Scientist: The target is small ubiquitin-related modifier, with this sequence: MANKKPKEGVKTENNDHINLKVAVQFKIKRHTPLSKLMKAYCERQGLSMRQIRFRFNGQPINETDTPAQLKMEDEDTIDVFQQKTGGVY

The starting minibinder is: DDDELNYFLGPYKEKKDGKKSTFTFNIYDIDSEDKGPIGTVTAEVDENGKINITELKIDDEKVDSKRKKIVEKQVKKSVKKILQ

In silico complex, binder last:
Amino acid sequence: MANKKPKEGVKTENNDHINLKVAVQFKIKRHTPLSKLMKAYCERQGLSMRQIRFRFNGQPINETDTPAQLKMEDEDTIDVFQQKTGGVY
Amino acid sequence: DDDELNYFLGPYKEKKDGKKSTFTFNIYDIDSEDKGPIGTVTAEVDENGKINITELKIDDEKVDSKRKKIVEKQVKKSVKKILQ
Repeated sequence: MANKKPKEGVKTENNDHINLKVAVQFKIKRHTPLSKLMKAYCERQGLSMRQIRFRFNGQPINETDTPAQLKMEDEDTIDVFQQKTGGVY
Repeated sequence: DDDELNYFLGPYKEKKDGKKSTFTFNIYDIDSEDKGPIGTVTAEVDENGKINITELKIDDEKVDSKRKKIVEKQVKKSVKKILQ
């Protein structure tokens, strides 16, 4: 079906280098605002905070959340999703 | 809180060489005013799926050997998650 099975949906992006879902491995102090990690990640990767979302256990991370408040442990990760919906105007 | 690190790993770069894979990560200090990485780490996955840290370069002024071992463990966890 390469000839009979068209693309899976409208987007055929090659995502093997920029995973739509990327876990950020980190060791962070329990009282550091997670916004500091999120801002640092975006800044160093050249990404906009509007283009990606950060989630922990499937839940969005609020700007003032800390690892202590979310009861995170050392082996926990934060998931990074690239925002593909371009409806932001 | 006592000897805690504030680090994260950037997106990895994967390089396949025959039957083994190599993953390279930049290491970043969340607290640093310097936006550049403080080091790099390379993990190699052999044909049996074993993960070995083959290179770890961190600015020794900020990170001792104990903290380097923490980074190595985190890299192995990250690679295991990538391979799943």

Colleague: Every structure and binding outcome we discuss is computed, not measured.

Scientist: Estimate whether Y7H, in the binder's first strand, with K77R, in its helix, improves, impairs or maintains binding.

Colleague: The pair likely impairs it. Binder Tyr7 pairs backbone to backbone with target Lys27, and binder Lys77 rests against target Glu75. The variant has no reliable pose, so neither substitution can be singled out. The starting design stays the incumbent, the best so far, on which the next step builds.

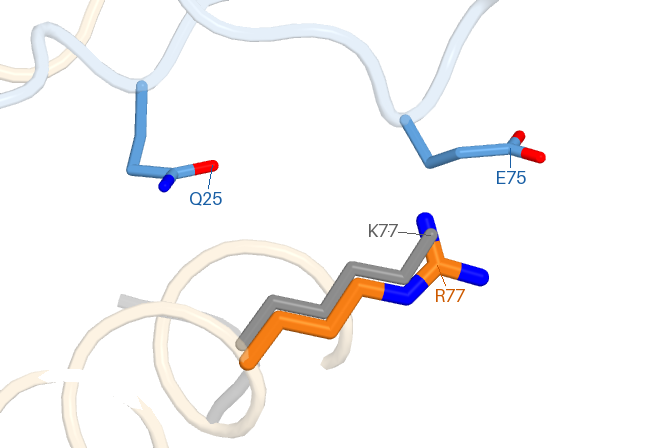
K77R laid onto the earlier pose near target Gln25 and Glu75, with the old side chain gray, the new one orange and target residues blue. In every panel, a dashed line is a polar contact in that particular model; some don't hold up in repeat predictions, and the text doesn't count them.

Scientist: How does the loop substitution D31E affect the thermodynamic favourability of binding?

Colleague: It is predicted to go down. Binder Asp31 forms a salt bridge with target Lys36. Glutamate keeps the charge but is a carbon longer, so reach may matter here, though the variant's placement is too uncertain to confirm that.

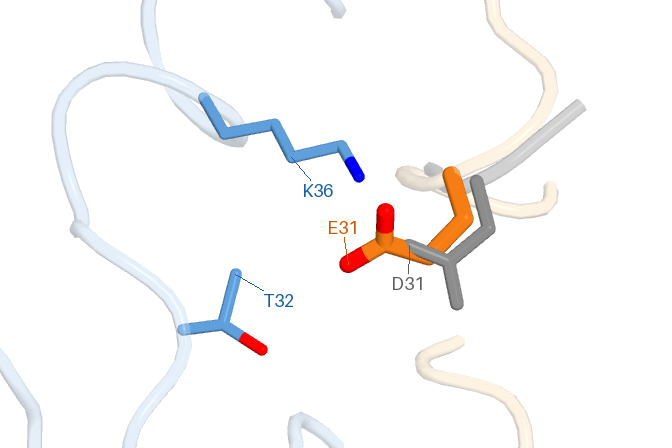
D31E laid onto the earlier pose, with target Thr32 and Lys36.

Scientist: Do E4N, in the opening loop, and Y7W leave binding unchanged?

Colleague: No, predicted binding goes up, and both carry forward. Binder Trp7 keeps the backbone pairing with target Lys27 and now packs against it too, while Asn4 only grazes target Lys29, where Glu4 had rested. Binder Leu5 loses its packing on that same Lys27, and Asn6 its backbone pairing. The broad indole may suit the lysine's hydrocarbon stem, but its share is not isolated.

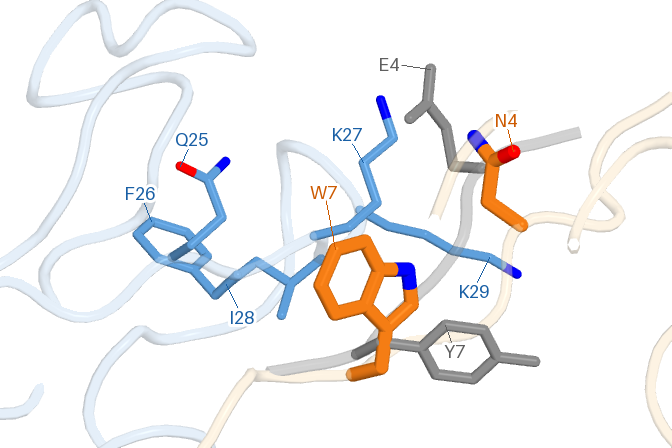
Y7W and E4N beside the target stretch from Gln25 to Lys29.

Scientist: Do N6Y and I30K, in loops, with S78V in the helix, impair binding?

Colleague: Yes, the predicted loss is large. In the incumbent, Asn6 touches target Ile28 and hydrogen-bonds to the backbone of target Lys29. Binder Ile30 lies against target Lys36, Leu37 and Ala40, and binder Ser78 against target Gln25. No dependable pose emerges for the variant. Lysine seems ill suited to a greasy patch beside another positive charge, but any of the substitutions could be responsible.

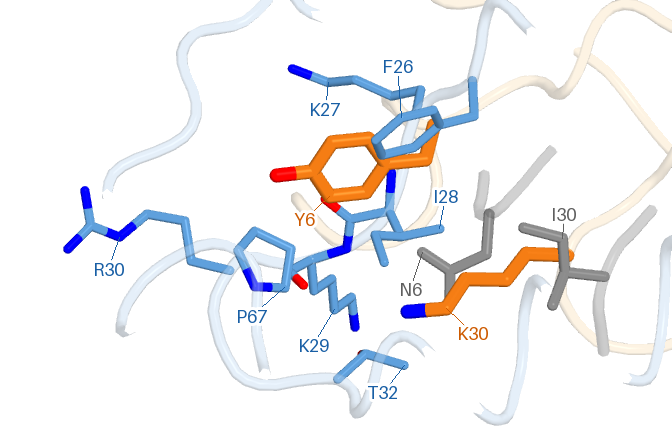
N6Y and I30K laid onto the earlier pose, with target residues including Phe26, Ile28, Lys29 and Thr32.

Scientist: Does Q74R, in the helix, give the target a stronger partner than the incumbent?

Colleague: Yes, a stronger one is predicted, and Arg74 is kept. Binder Gln74 hydrogen-bonds to the backbone of target Asp74. Arginine retains that bond, adds others to target Gln25 and the backbones of Phe26 and Asp76, and packs against target Gln25 and Glu75. A long, positive hydrogen-bond donor plausibly suits this acidic loop, even though binder Lys81 loses its bond to target Thr77.

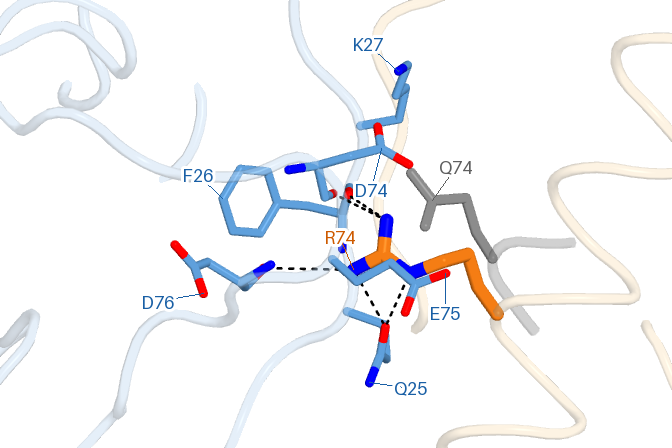
Q74R with target Gln25, Phe26, Lys27, Asp74, Glu75 and Asp76.

Scientist: What is your estimate for the loop substitutions Y12F and K35N: improved, impaired or maintained binding?

Colleague: Likely impaired, and badly. Binder Tyr12 skims target Pro6 and Lys7, whereas Phe12 makes no lasting contact. Binder Lys35 only brushes target Glu43 and Arg44, while Asn35 packs against that arginine and hydrogen-bonds to it. Binder Ile30 also gains contact with target Ile28. These contacts do not explain the loss.

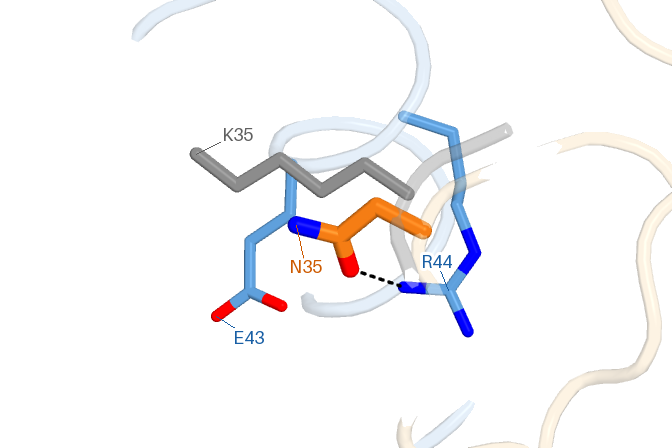
K35N beside target Glu43 and Arg44.

Scientist: What happens to the favourability of binding with N6E in the opening loop, plus K73R and K81Y in the helix?

Colleague: It goes up in the prediction, and all three join the incumbent. Binder Glu6 keeps the asparagine's contacts and adds packing on target Lys29, a hydrogen bond to Thr32 and a salt bridge with Lys36. Binder Tyr81 settles against target Gln25, Asp74 and Glu75, where Lys81 had no stable hold. Target Gln25 also gains a hydrogen bond from binder Ser78 and packing from binder Ile82.

In exchange, binder position 73 loses its salt bridge with target Glu75, binder Arg74 lets go of target Phe26 and Glu75, and binder Asn4 loses packing on target Lys29. An acid near lysines and a ring over exposed side chains are both plausible gains, but their effects cannot be separated here.

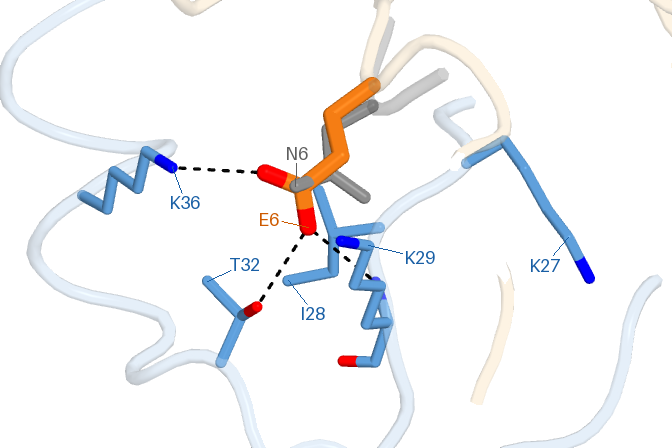
N6E with target Lys27, Ile28, Lys29, Thr32 and Lys36.

Scientist: Does L5M, in the opening loop, leave binding unchanged?

Colleague: No, computed binding falls sharply. Either side chain hardly reaches target Lys27, yet the binder shifts. Its Ile30 loses target Ala40 and its Ile82 loses target Gln25, while its Pro11 picks up target Gln45. Leucine may help set the loop's shape, which would let it matter with little direct contact.

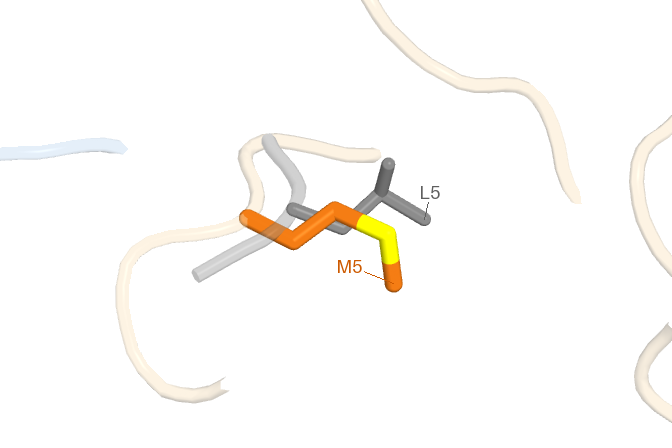
L5M, with no target residue near enough to draw.

Scientist: Do the helix substitutions I70L and S78A impair binding?

Colleague: Yes, binding is predicted to weaken. Binder position 70 has no lasting target contact with either residue. Binder Ala78 still touches target Gln25 but lacks the hydroxyl with which serine hydrogen-bonds to it. That is a reasonable suspect, although I70L could act within the binder's fold.

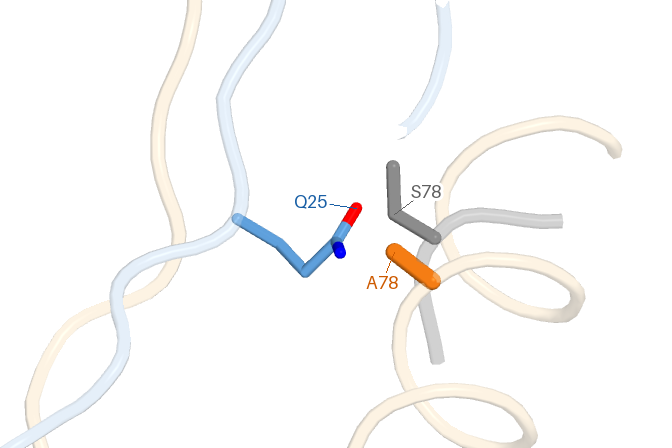
S78A beside target Gln25.

Scientist: Could you check whether D2L, near the binder's amino terminus, makes a stronger partner than the incumbent?

Colleague: It is predicted to make a far weaker one. The backbone of binder Asp2 hydrogen-bonds to target Lys29, whereas Leu2 finds no steady contact. The pose moves, and binder Tyr81 comes off target Glu75. Leucine has the same backbone, so I infer that aspartate helps position this loop, perhaps through attraction to the lysine.

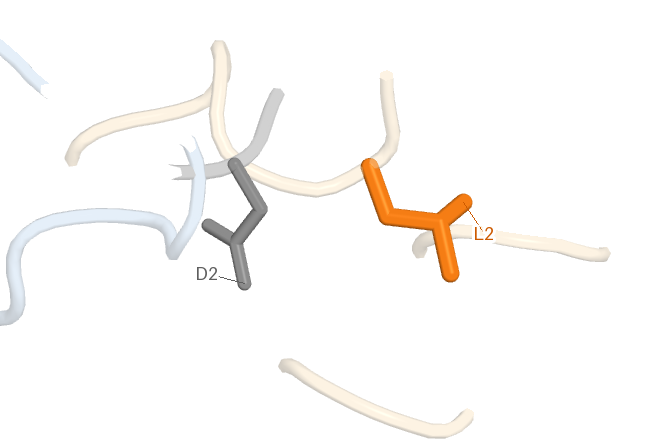
D2L with the old binder laid onto the new pose and no target residue within drawing range.

Scientist: Would you expect E6N with S78A to improve, impair or maintain binding?

Colleague: I expect them to impair it greatly. Binder Asn6 still contacts target Ile28 and the Lys29 backbone, but gives up the glutamate's salt bridge with target Lys36, bond to Thr32 and packing on Lys29. Binder Ala78 again cannot hydrogen-bond to target Gln25, and the backbone of binder Ile30 loses its bond to target Arg44. The drop exceeds that for I70L with S78A, suggesting that Glu6 matters.

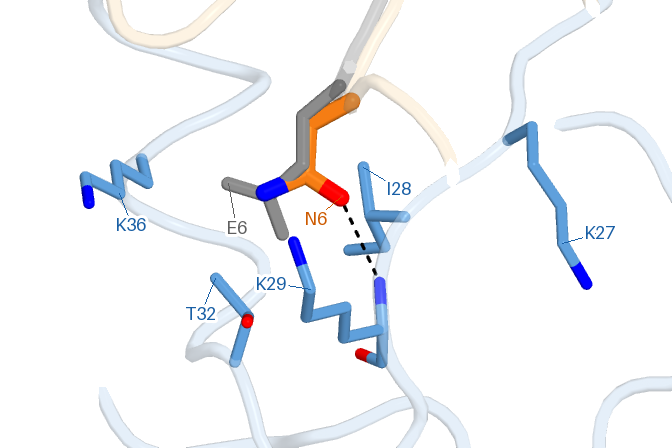
E6N with target Lys27, Ile28, Lys29, Thr32 and Lys36.

Scientist: How is the favourability of binding affected by L5M and K35P, in loops, with N52S in the fifth strand?

Colleague: The computed favourability goes down. Binder position 5 still only grazes target Lys27, binder Pro35 keeps a faint touch on target Arg44 but not Glu43, and position 52 stays out of steady contact. The helix trades partners: its Arg73 and Arg74 gain packing on target Glu75 and Gln25 respectively, which its Tyr81 and Ile82 lose, and its Ser78 loses the hydrogen bond. No single substitution can be blamed.

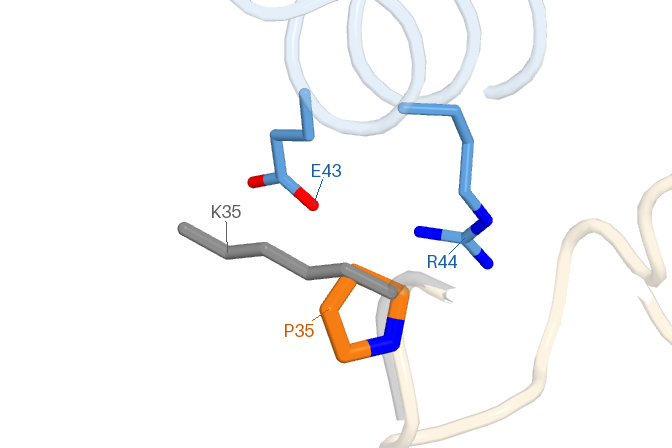
K35P beside target Glu43 and Arg44.

Scientist: Is binding unchanged by I82H, near the end of the helix?

Colleague: No, modelled binding goes down. Binder Ile82 leans on target Glu8 and Gln25, and histidine holds neither. The pose shifts, separating binder Phe8 from target Val24 and breaking the bond from binder Ser78 to target Gln25. Binder Arg73 and Arg74 gain polar contacts, apparently without compensating. A branched, nonpolar side chain seems to seat this end better.

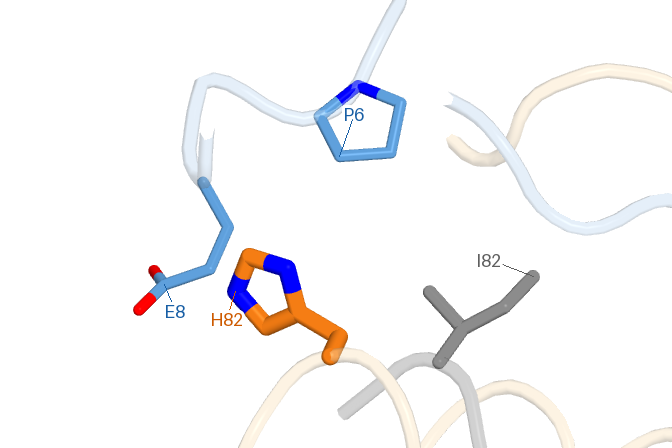
I82H with the old binder laid onto the new pose, near target Pro6 and Glu8.

Scientist: Does K35I alone impair binding?

Colleague: Yes, it is predicted to. Both side chains merely brush target Glu43 and Arg44, so the local contacts offer no explanation. Farther away, binder Ser78 loses its bond to target Gln25, and binder Tyr81 and Ile82 lose some packing, although binder Arg74 and Pro11 gain contacts. The lysine's contribution may be indirect.

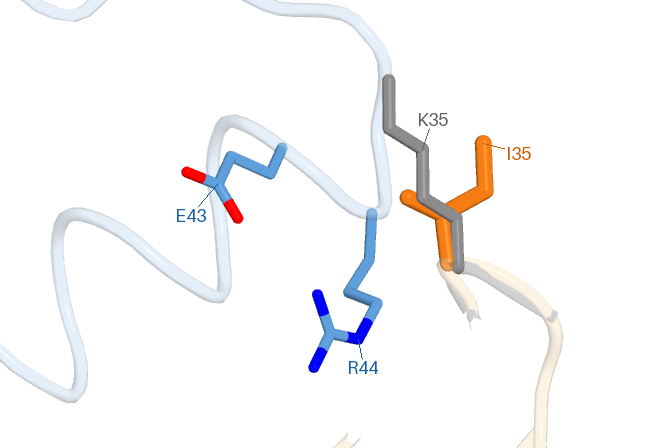
K35I beside target Glu43 and Arg44.

Scientist: Do K66Y and S78A, both in the helix, give the target a stronger partner than the incumbent?

Colleague: No, a much weaker one is expected. Binder Lys66 has no regular target contact, while Ser78 packs against target Gln25 and hydrogen-bonds to it. Alanine cannot supply that bond, but the variant cannot be placed with confidence, leaving the size of the loss unexplained.

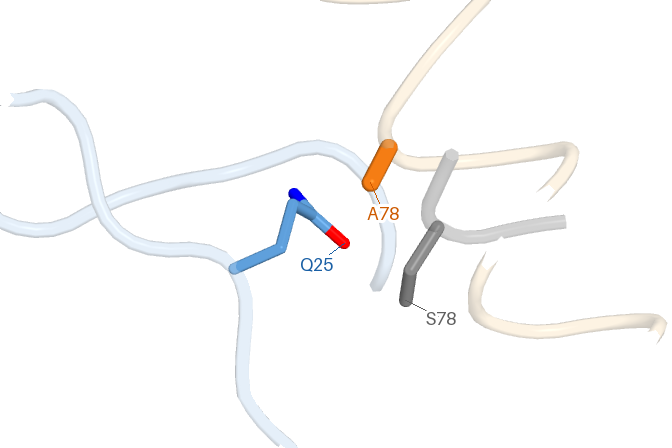
S78A laid onto the earlier pose, beside target Gln25.

Scientist: Estimate the effect on binding of Y12W and I30Q, in loops, with F23M in the third strand.

Colleague: They likely impair it severely. In the incumbent, Tyr12 rests on target Glu8 and hydrogen-bonds to its backbone, Ile30 covers target Lys36, Leu37 and Ala40, and Phe23 has no persistent target contact. The variant yields no trustworthy pose. Both polar replacements of binder Ile30 accompany large losses, consistent with a need for nonpolar packing, though neither comes alone.

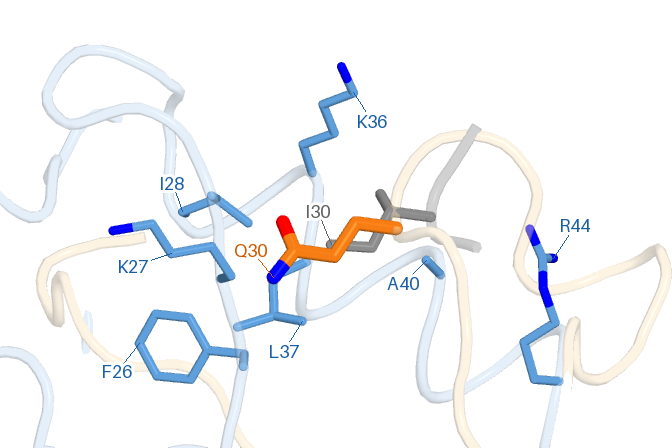
I30Q laid onto the earlier pose, with target residues including Lys36, Leu37, Ala40 and Arg44.

Scientist: How do D2N and I70L affect the thermodynamic favourability of binding?

Colleague: It is predicted to fall. Binder Asn2 only skims target Lys29, without the backbone hydrogen bond that Asp2 makes, and binder Leu70 again has no steady contact. Asparagine is about the size of aspartate but neutral, so together with D2L this points to a role for the charge, though I70L may contribute.

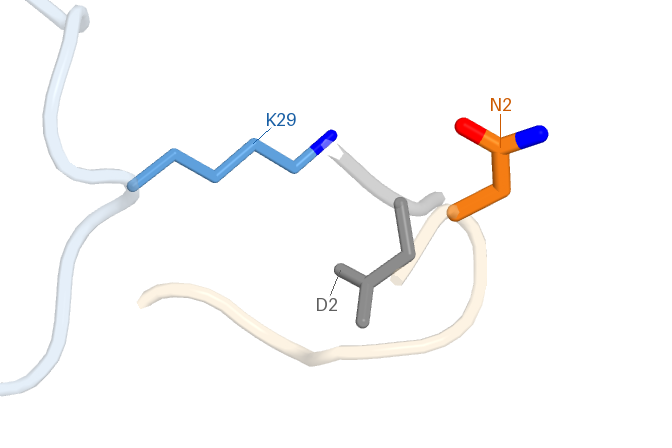
D2N beside target Lys29.

Scientist: Do L5M and K66Y together leave binding unchanged?

Colleague: No, predicted binding drops steeply. Binder Met5, like leucine, scarcely meets target Lys27, and position 66 stays off the interface. The binder shifts, its Phe8 leaving target Val24 and its Ile30 losing target Ala40 and the backbone bond to Arg44. This resembles L5M alone, so K66Y need not be the cause.

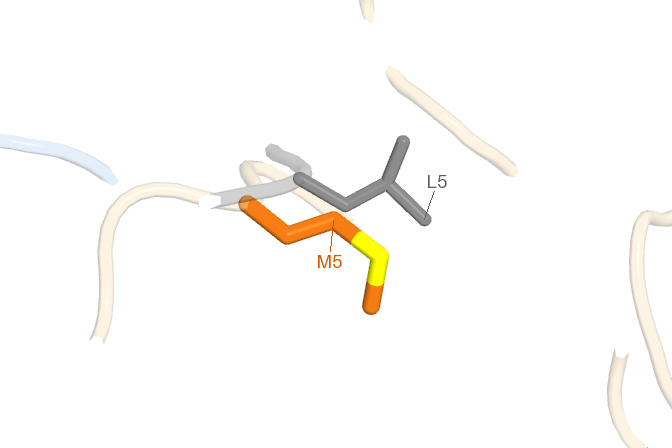
L5M, with no target residue close enough to appear.

Scientist: Do W7Y and L9I, both in the first strand, impair binding?

Colleague: Yes, heavily, according to the prediction. Both positions keep their backbone pairing, with target Lys27 and Gln25 respectively, but binder Tyr7 lacks the tryptophan's packing on target Phe26. Binder Ile9 now packs against target Gln25, while binder Ser78 loses its hold there. Packing on target Lys29 passes from binder Glu6 to Asn4. The smaller ring, crowding by isoleucine, or both could account for the loss.

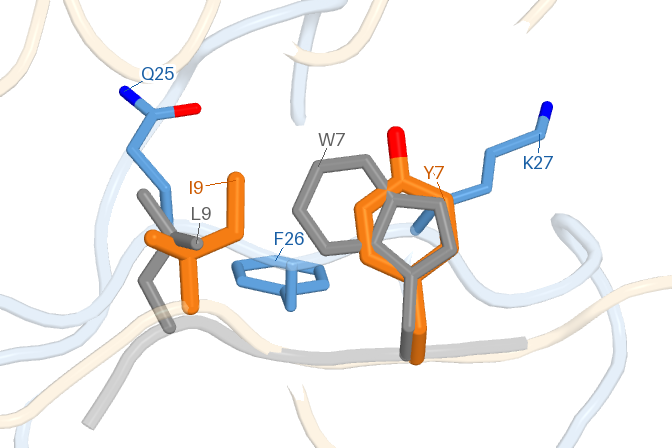
W7Y and L9I with target Gln25, Phe26 and Lys27.

Scientist: Which design is best overall?

Colleague: The incumbent carrying E4N, N6E, Y7W, K73R, Q74R and K81Y. It is predicted to bind far better than the start, and its interface is modelled with confidence. Its sequence is: DDDNLEWFLGPYKEKKDGKKSTFTFNIYDIDSEDKGPIGTVTAEVDENGKINITELKIDDEKVDSKRKKIVERRVKKSVKYILQ

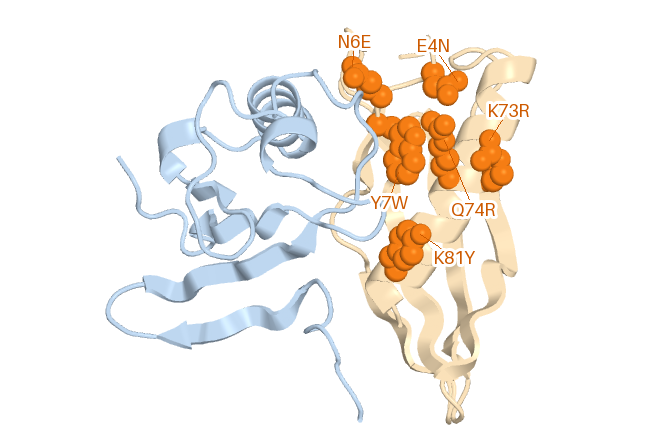
The whole final complex, with the target pale blue, the binder pale orange and side chains that differ from the start as orange spheres.

Scientist: What does this target want from a binder?

Colleague: The predictions favor a binder strand whose positions 7 and 9 pair with the backbone of target Lys27 and Gln25, with tryptophan and leucine the preferred combination. Between them, binder Phe8 sits among target Val24, Phe26, Leu37, Ala40, Tyr41 and Arg44. It looks like the hydrophobic anchor, though no step varies it. Nonpolar Ile30 covers the target's helix, while binder Tyr28 and the backbones of Asp29, Ile30 and Ser32 hold target Arg44.

Around target Lys29 and Lys36, they favor acidic binder residues: Asp2, Glu6 and Asp31, the last in preference to the longer glutamate.

On the binder's helix, they favor a small hydrogen-bonding Ser78, an aromatic Tyr81 and a nonpolar Ile82 gathered around target Gln25. Arginine is preferred to glutamine at binder position 74, although in the final model it lies against the like-charged target Lys27 and no longer shows its earlier hydrogen bonds.

They disfavor methionine at binder position 5 and replacing binder Lys35, even though both positions hardly touch the target, as well as leucine at 2 and histidine at 82. On the less direct evidence of combined substitutions, they also favor avoiding polar side chains at 30 and keeping the hydroxyl at 78.